# A minibinder against a Chloroflexota ester cyclase

The binder covered a largely hydrophobic surface on an ester cyclase from a Chloroflexota bacterium. Target helices and loops supplied phenylalanine, leucine and valine side chains, while a strand offered backbone for hydrogen bonding and charged residues lay around the edges. All structures and rankings here were computed, and none was measured in an experiment.

Target sequence: MPDSLRDLIHAYALSRDPQFFAPEATIEQMPVGRVVRGRTAIGAMLRSFYLEAFSNGDERIRGIAVDDIRRIGVVESIFRARHARAALGIPLTQVEVPMIGIYEFEADQIARGRVYFDVVTLLGRFRADTATAPGEGEKGRG

Starting binder, 78 residues: SKEEVLKKARELIEKFFDTNDPKAAVELGKIVQKIPNAEDMKKAVEDLPKPQRKLGLFVAPLFGPPGGNEEILELMRE

Here is the predicted structure of the unmutated complex.
Amino acid sequence: MPDSLRDLIHAYALSRDPQFFAPEATIEQMPVGRVVRGRTAIGAMLRSFYLEAFSNGDERIRGIAVDDIRRIGVVESIFRARHARAALGIPLTQVEVPMIGIYEFEADQIARGRVYFDVVTLLGRFRADTATAPGEGEKGRG
Amino acid sequence: SKEEVLKKARELIEKFFDTNDPKAAVELGKIVQKIPNAEDMKKAVEDLPKPQRKLGLFVAPLFGPPGGNEEILELMRE
Repeated sequence: MPDSLRDLIHAYALSRDPQFFAPEATIEQMPVGRVVRGRTAIGAMLRSFYLEAFSNGDERIRGIAVDDIRRIGVVESIFRARHARAALGIPLTQVEVPMIGIYEFEADQIARGRVYFDVVTLLGRFRADTATAPGEGEKGRG
Repeated sequence: SKEEVLKKARELIEKFFDTNDPKAAVELGKIVQKIPNAEDMKKAVEDLPKPQRKLGLFVAPLFGPPGGNEEILELMRE
């Protein structure tokens, strides 16, 4: 018999499809305390994060752990992408975002998610890229 | 108030840009989530120098209002 909870969270992590969430689910971005409520808003947040903030994204799952009794799944992954700098005229720089997601299921849908990642390192990389972009941040004040 | 949120966002973008302070980075992520739409995000950044404006525009899709951002894309065409 397949491990349906493990299979569900694995499929979610590979697709980031909001249909894995219950209609009134929540997801929290823990580094900044942001709570997104409802499948539709979660879908918009997922597209904004995974598809609009970055280009050429590739997410590799490092591990999955499940507790079938409490119906909790944990995904450890590394998201590797370039930030959307091509539209801003700066060289492509690859970032890596280690992430942990903790997902509480009710039946076969995610009811509550919590996502952890190192926001300081990520935003520090964006800052560095904007400060060193050709023609904007050069020494001697361009 | 909305104007207080936009003013604080500008201040945090500039502080984080100038100092790389980790606390400013976290507070920037927190304040951006309070900006209700793309037009207000544009207002928050449009008068900043170009590098600081780009920094705000990188942060917005992570924590800001969801959805496509035609108004923000216009700022990139400068």

Each design was made from the template, meaning the best design so far, and compared with it. Mutation positions always refer to the binder.

## Helix 4 and the adjoining loop

The first design combined V to A at position 59 with A to Y at position 60, both in helix 4. The valine had rested on target L123, and the alanine had no consistent partner. The design ranked better and became the template. A59 only grazed L123, Y60 made no lasting contact, and the pose shifted, bringing binder F17 against target F126. The smaller side chain may have allowed this reseating, but neither mutation was tested alone.

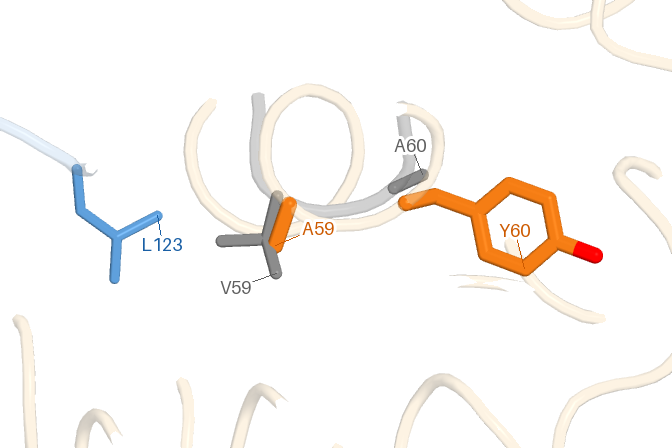
Binder mutations V59A and A60Y near target L123, with old side chains gray, new ones orange and target residues blue. Each close-up shows one of several predicted models, with close polar atoms joined by dashes; a bond that most other predictions lack is treated as absent in the text.

Next came K to L at position 54, where the lysine had leaned on target I90. The result was a predicted loss. Leucine merely brushed target L88 and F126, so it apparently gave up a long, charged side chain for little hydrophobic burial.

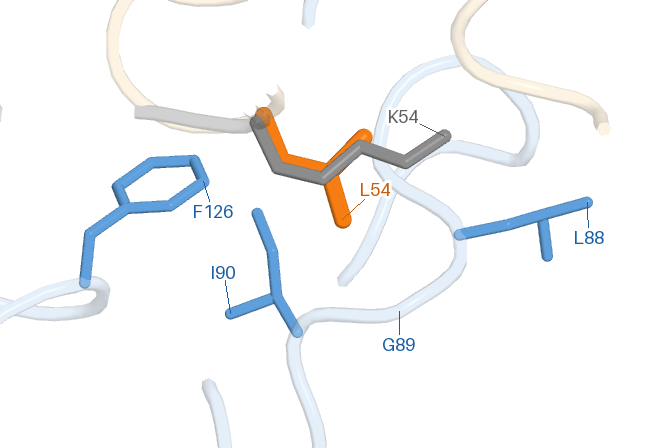
K54L beside target L88, I90 and F126.

L to R at position 62 was paired with P to V at position 66. The leucine had nestled among target F49, A53, F54 and L122, its backbone hydrogen-bonded to target Q29 and R34. The loop proline had covered target V36, A44 and M45. This design ranked far worse, and no reliable binding arrangement emerged. Forcing a charge into a hydrophobic pocket was a plausible cause, although the valine may have contributed.

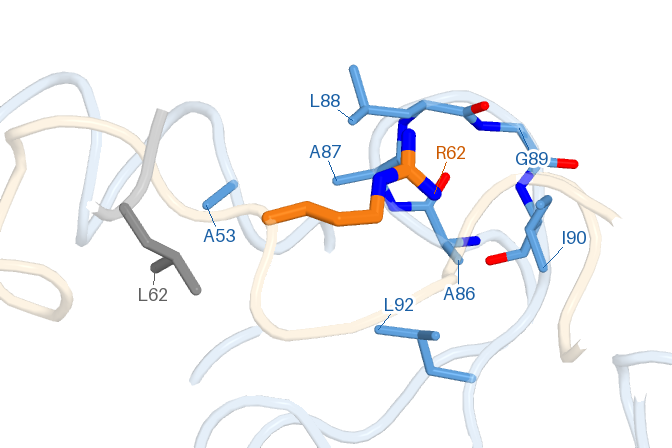
L62R laid onto the template's pose, near target A53, L88 and I90.

Another design joined G to S at loop position 64 with L to A at position 73 in helix 5. The glycine backbone had bonded to target R34, and the leucine had touched target E52. A large predicted loss followed. Serine kept the bond, while alanine contacted target A87 instead. The loop may have needed glycine's conformational freedom, or helix 5 the leucine's bulk.

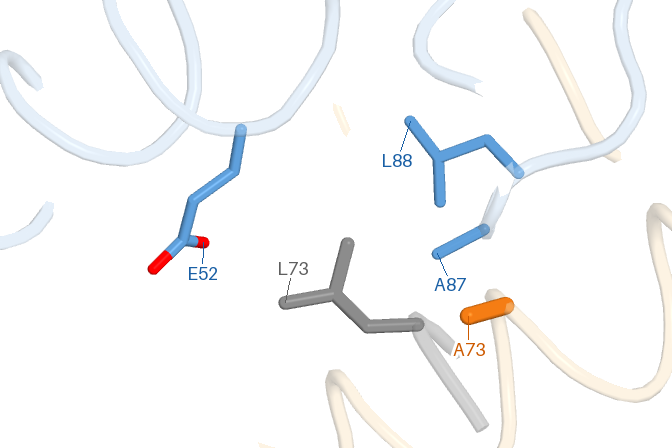
L73A with target E52, A87 and L88.

## Helices 1 and 2 and the central contacts

F to H at position 16, in helix 1, came with A to D at position 25, in helix 2. The phenylalanine had lain against target V120 and L123, and the alanine against target V119. The pair ranked far worse. H16 hydrogen-bonded to target L123 and R127, and D25 sat against L123. The new bonds probably could not repay the cost of placing polar groups on a nonpolar patch.

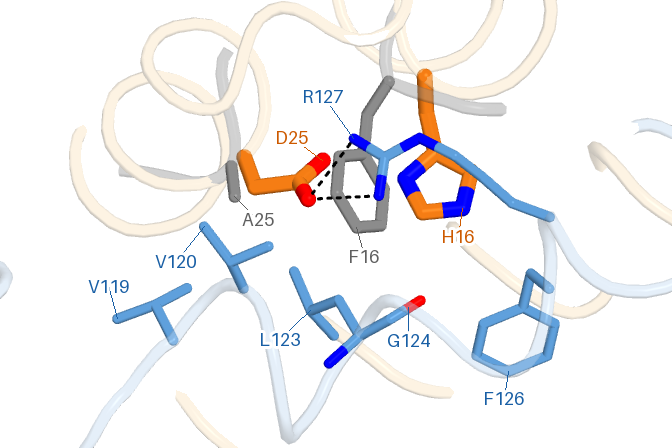
F16H and A25D near target V119, V120, L123 and R127.

The mutation P to V at position 65 replaced a loop proline that had only skimmed target R34. The predicted loss was large, and the binder could no longer be placed with confidence. Since proline restricts the backbone, its role was probably to shape the loop.

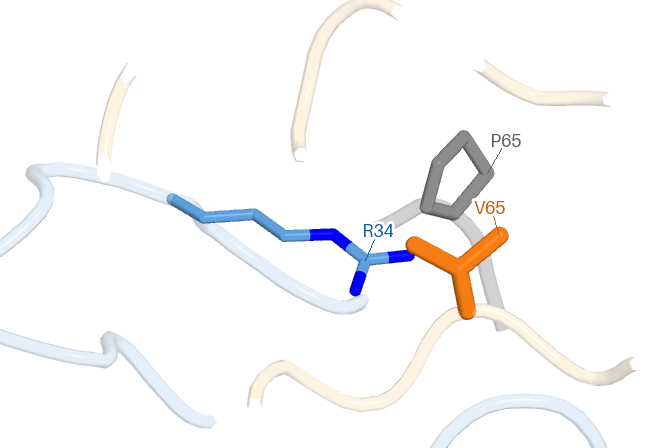
P65V beside target R34.

A to F at position 25 enlarged the side chain facing target V119. This design ranked far below the template. The ring reached both V119 and L123 on the target, but binder F16 lost target V120 and binder F58 lost target A53. The extra bulk seemed to disturb packing elsewhere.

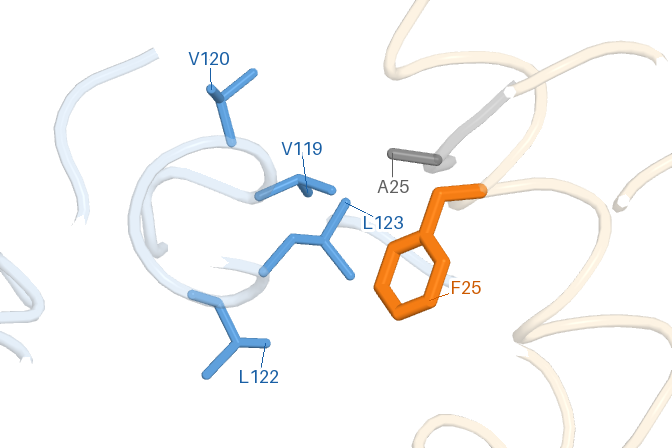
A25F against target V119, V120, L122 and L123.

F to Y at position 58 added a hydroxyl to a ring surrounded by target A53, F54, L123 and F126. The prediction was a large loss. Tyrosine traded A53 for target L88, and binder L62 lost its backbone bond to target Q29. The hydroxyl was probably hard to accommodate in this hydrophobic site.

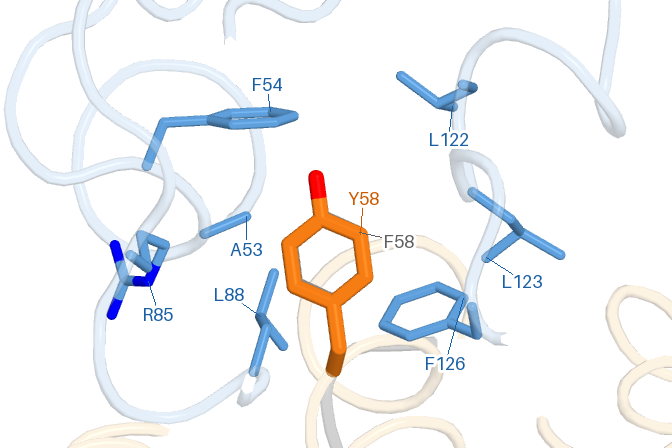
F58Y among target A53, F54, L88, L123 and F126.

F to L at position 63 was combined with P to A at position 66. The phenylalanine had spanned target Q29, V32, F117, V119, L122 and L123 while its backbone bonded to target R34, and the proline had met target V36, A44 and M45. Together they ranked far worse. Leucine retained only F117, V119 and L123, and alanine hardly reached the target. An underfilled pocket at position 63 was a likely contributor.

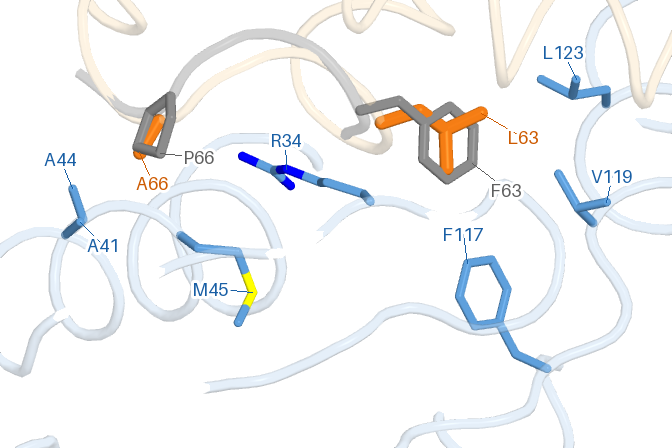
F63L and P66A with target R34, A44, F117, V119 and L123.

L to I at position 57 altered a helix 4 residue with no regular target partner. It ranked worse. Isoleucine found no partner either, and the contacts did not explain the loss.

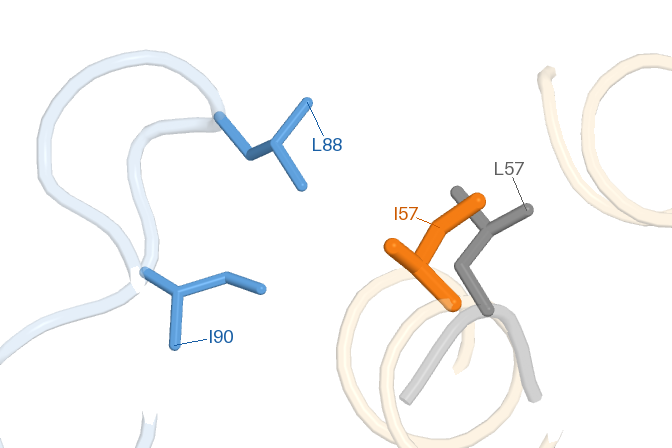
L57I near target L88 and I90.

The next design carried F to L at position 16 and F to Y at position 63, replacing the rings that sat on target V120 and L123 and in the pocket by target F117, respectively. It produced a large predicted loss. L16 made only glancing contact, whereas Y63 kept most partners but lost target L122. Reduced packing at 16 or a poorly placed hydroxyl at 63 could each have been responsible.

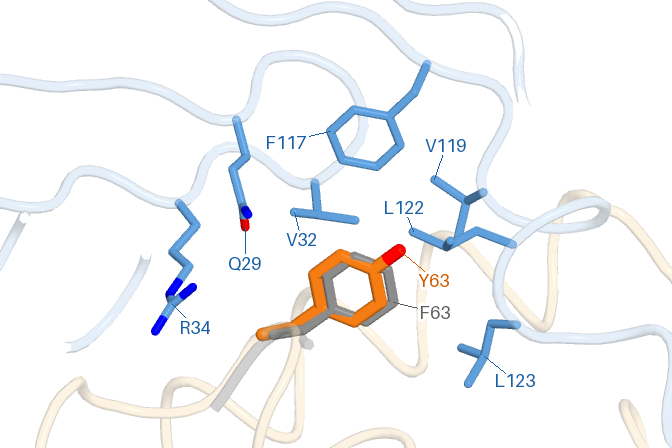
F63Y among target Q29, V32, R34, F117, V119, L122 and L123.

## The rim of the interface

Q to E at position 33 accompanied N to Q at position 69. The glutamine had hydrogen-bonded to the backbone of target V32 and touched target R34, while the asparagine had bonded to target S48 and E52. The design ranked far worse and yielded no dependable pose. Glutamate lacks glutamine's hydrogen-bond donor, which may have mattered, as may the longer reach at 69.

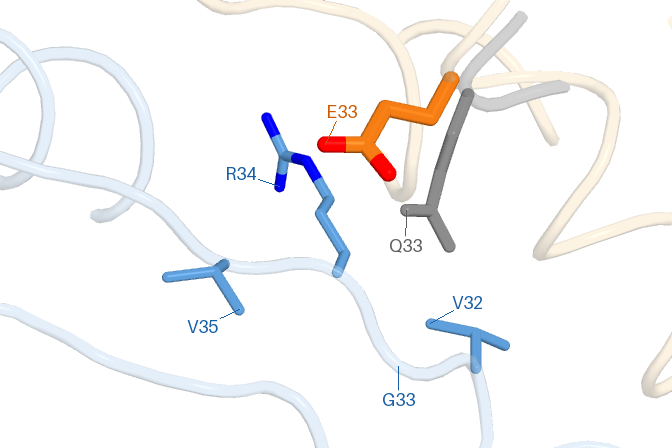
Q33E beside target V32, G33 and R34.

K to V at position 54 was tried with P to Y at position 61. The old residues had contacted target I90 and A53, respectively. The ranking was essentially unchanged, and the template stayed. V54 met target L88, I90 and F126, and Y61 covered target S48, E52 and A53, hydrogen-bonding to E52. Binder L62, however, lost target Q29, F49 and A53, so gains and losses may have cancelled.

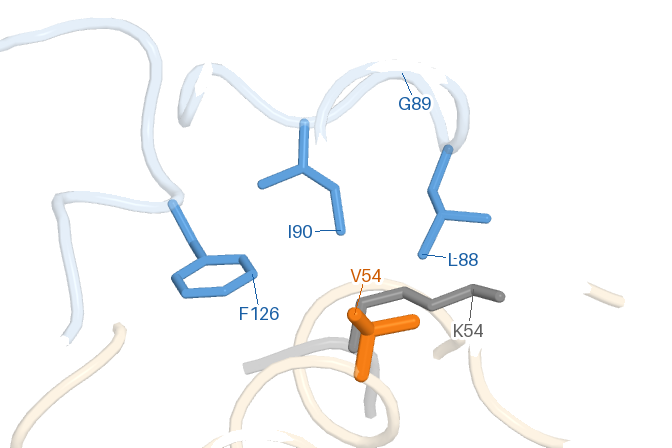
K54V with target L88, I90 and F126.

K to I at position 30 went with I to M at position 72. The lysine had rested on target V32, and the isoleucine had no stable target contact. The outcome was a predicted loss. I30 still touched V32, and M72 gained nothing. Removing the charge or altering the binder's internal packing might have been the cause.

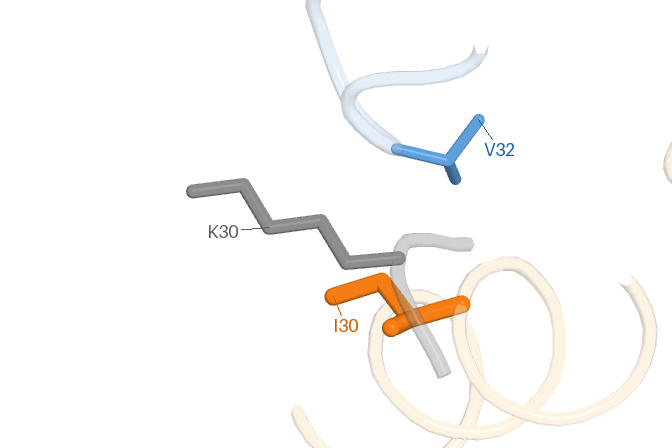
K30I next to target V32.

L to Q at position 62 and N to Y at position 69 changed the leucine in the pocket by target F49 and the asparagine bonded to target S48 and E52. This combination ranked far worse. Y69 spread over target E52, A53, R85 and L88 and made hydrogen bonds, but Q62 kept only its backbone bond to target R34. The added rim contacts apparently could not replace a filled hydrophobic pocket.

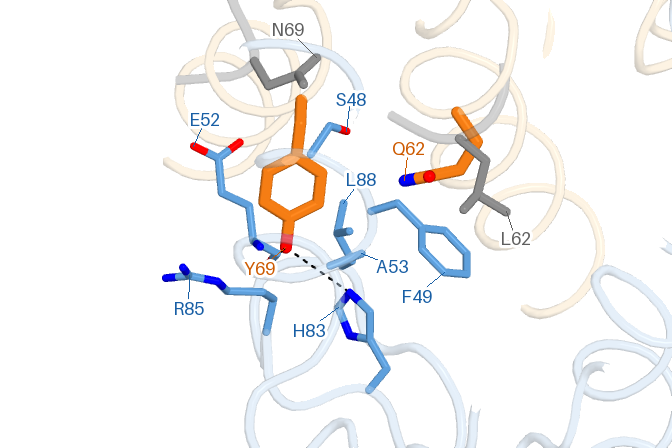
L62Q and N69Y near target F49, E52, A53, R85 and L88.

K to R at position 30 revisited the lysine on target V32. The design ranked level with the template and was not kept. Arginine made the same contact, suggesting that either long, positive side chain served.

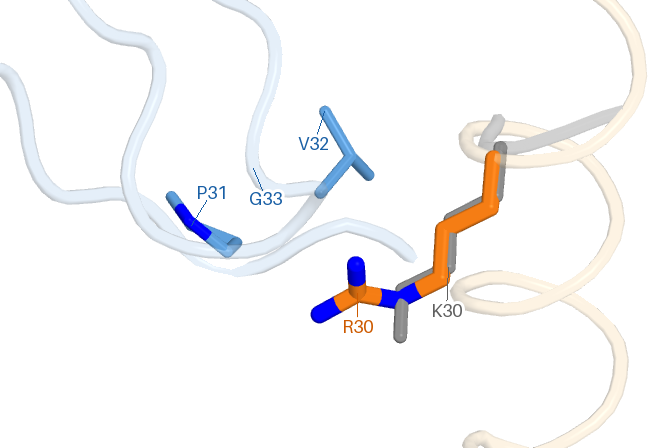
K30R beside target P31, V32 and G33.

P to M at position 61 replaced the helix 4 proline that touched target A53. This brought a predicted gain, and the design became the template. Methionine kept A53 and extended to target E52, while binder F16 moved from target V120 toward G124 and R127. That movement had also appeared in losing designs, so methionine's longer reach or better fit to a helical backbone seemed likelier explanations.

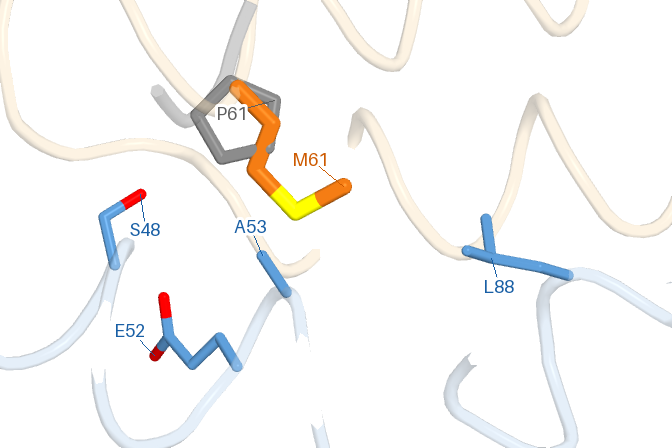
P61M with target S48, E52, A53 and L88.

D to G at position 47 was combined with P to D at position 66, both in loops. The aspartate had no persistent target contact, and the proline had lain on target V36, A41 and A44. There was no clear predicted change, so the template was retained. Neither new residue engaged the target steadily, and binder N69 lost its hydrogen bonds to target S48 and E52. These outer contacts appeared dispensable in this combination.

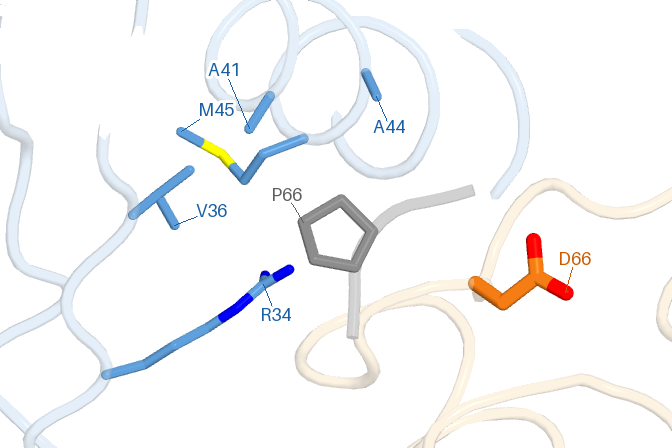
P66D near target V36, A41 and A44.

## The whole interface

The best design carried V to A at position 59, A to Y at position 60 and P to M at position 61. It ranked far better than the start, with a confidently predicted interface.

Final binder: SKEEVLKKARELIEKFFDTNDPKAAVELGKIVQKIPNAEDMKKAVEDLPKPQRKLGLFAYMLFGPPGGNEEILELMRE

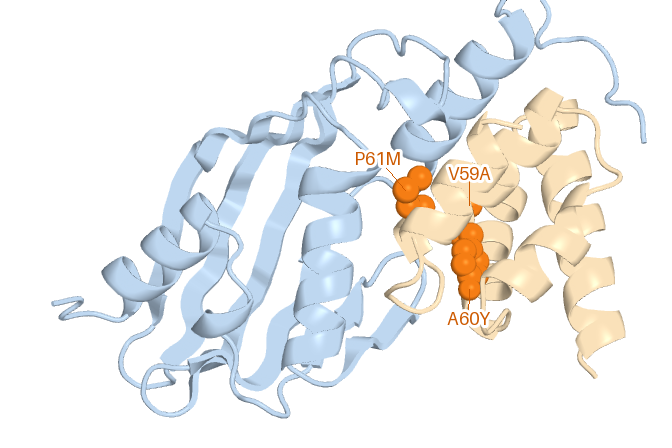
The final complex, with the target pale blue, the binder pale orange and mutated side chains as orange spheres.

The predictions favored a hydrophobic center: binder F58 against target F54, L123 and F126, binder L62 by target F49, and binder F63 against target V32, F117 and V119. Binder F16 and a small, nonpolar residue at 25 suited the target helix bearing V120 and L123. The evidence for positions 16, 62 and 63 came only from paired mutations. Backbone bonds from binder positions 62 to 64 to target R34 accompanied this packing, and the adjoining loop preferred proline at 65.

Nearby, the predictions favored methionine at 61 and the combination of alanine at 59 with tyrosine at 60. Lysine or arginine served at 30, and lysine did better than leucine at 54. They argued against polar groups in the hydrophobic center, bulk at 25, and assuming that residues with little target contact, such as binder L57 and P65, were free to change.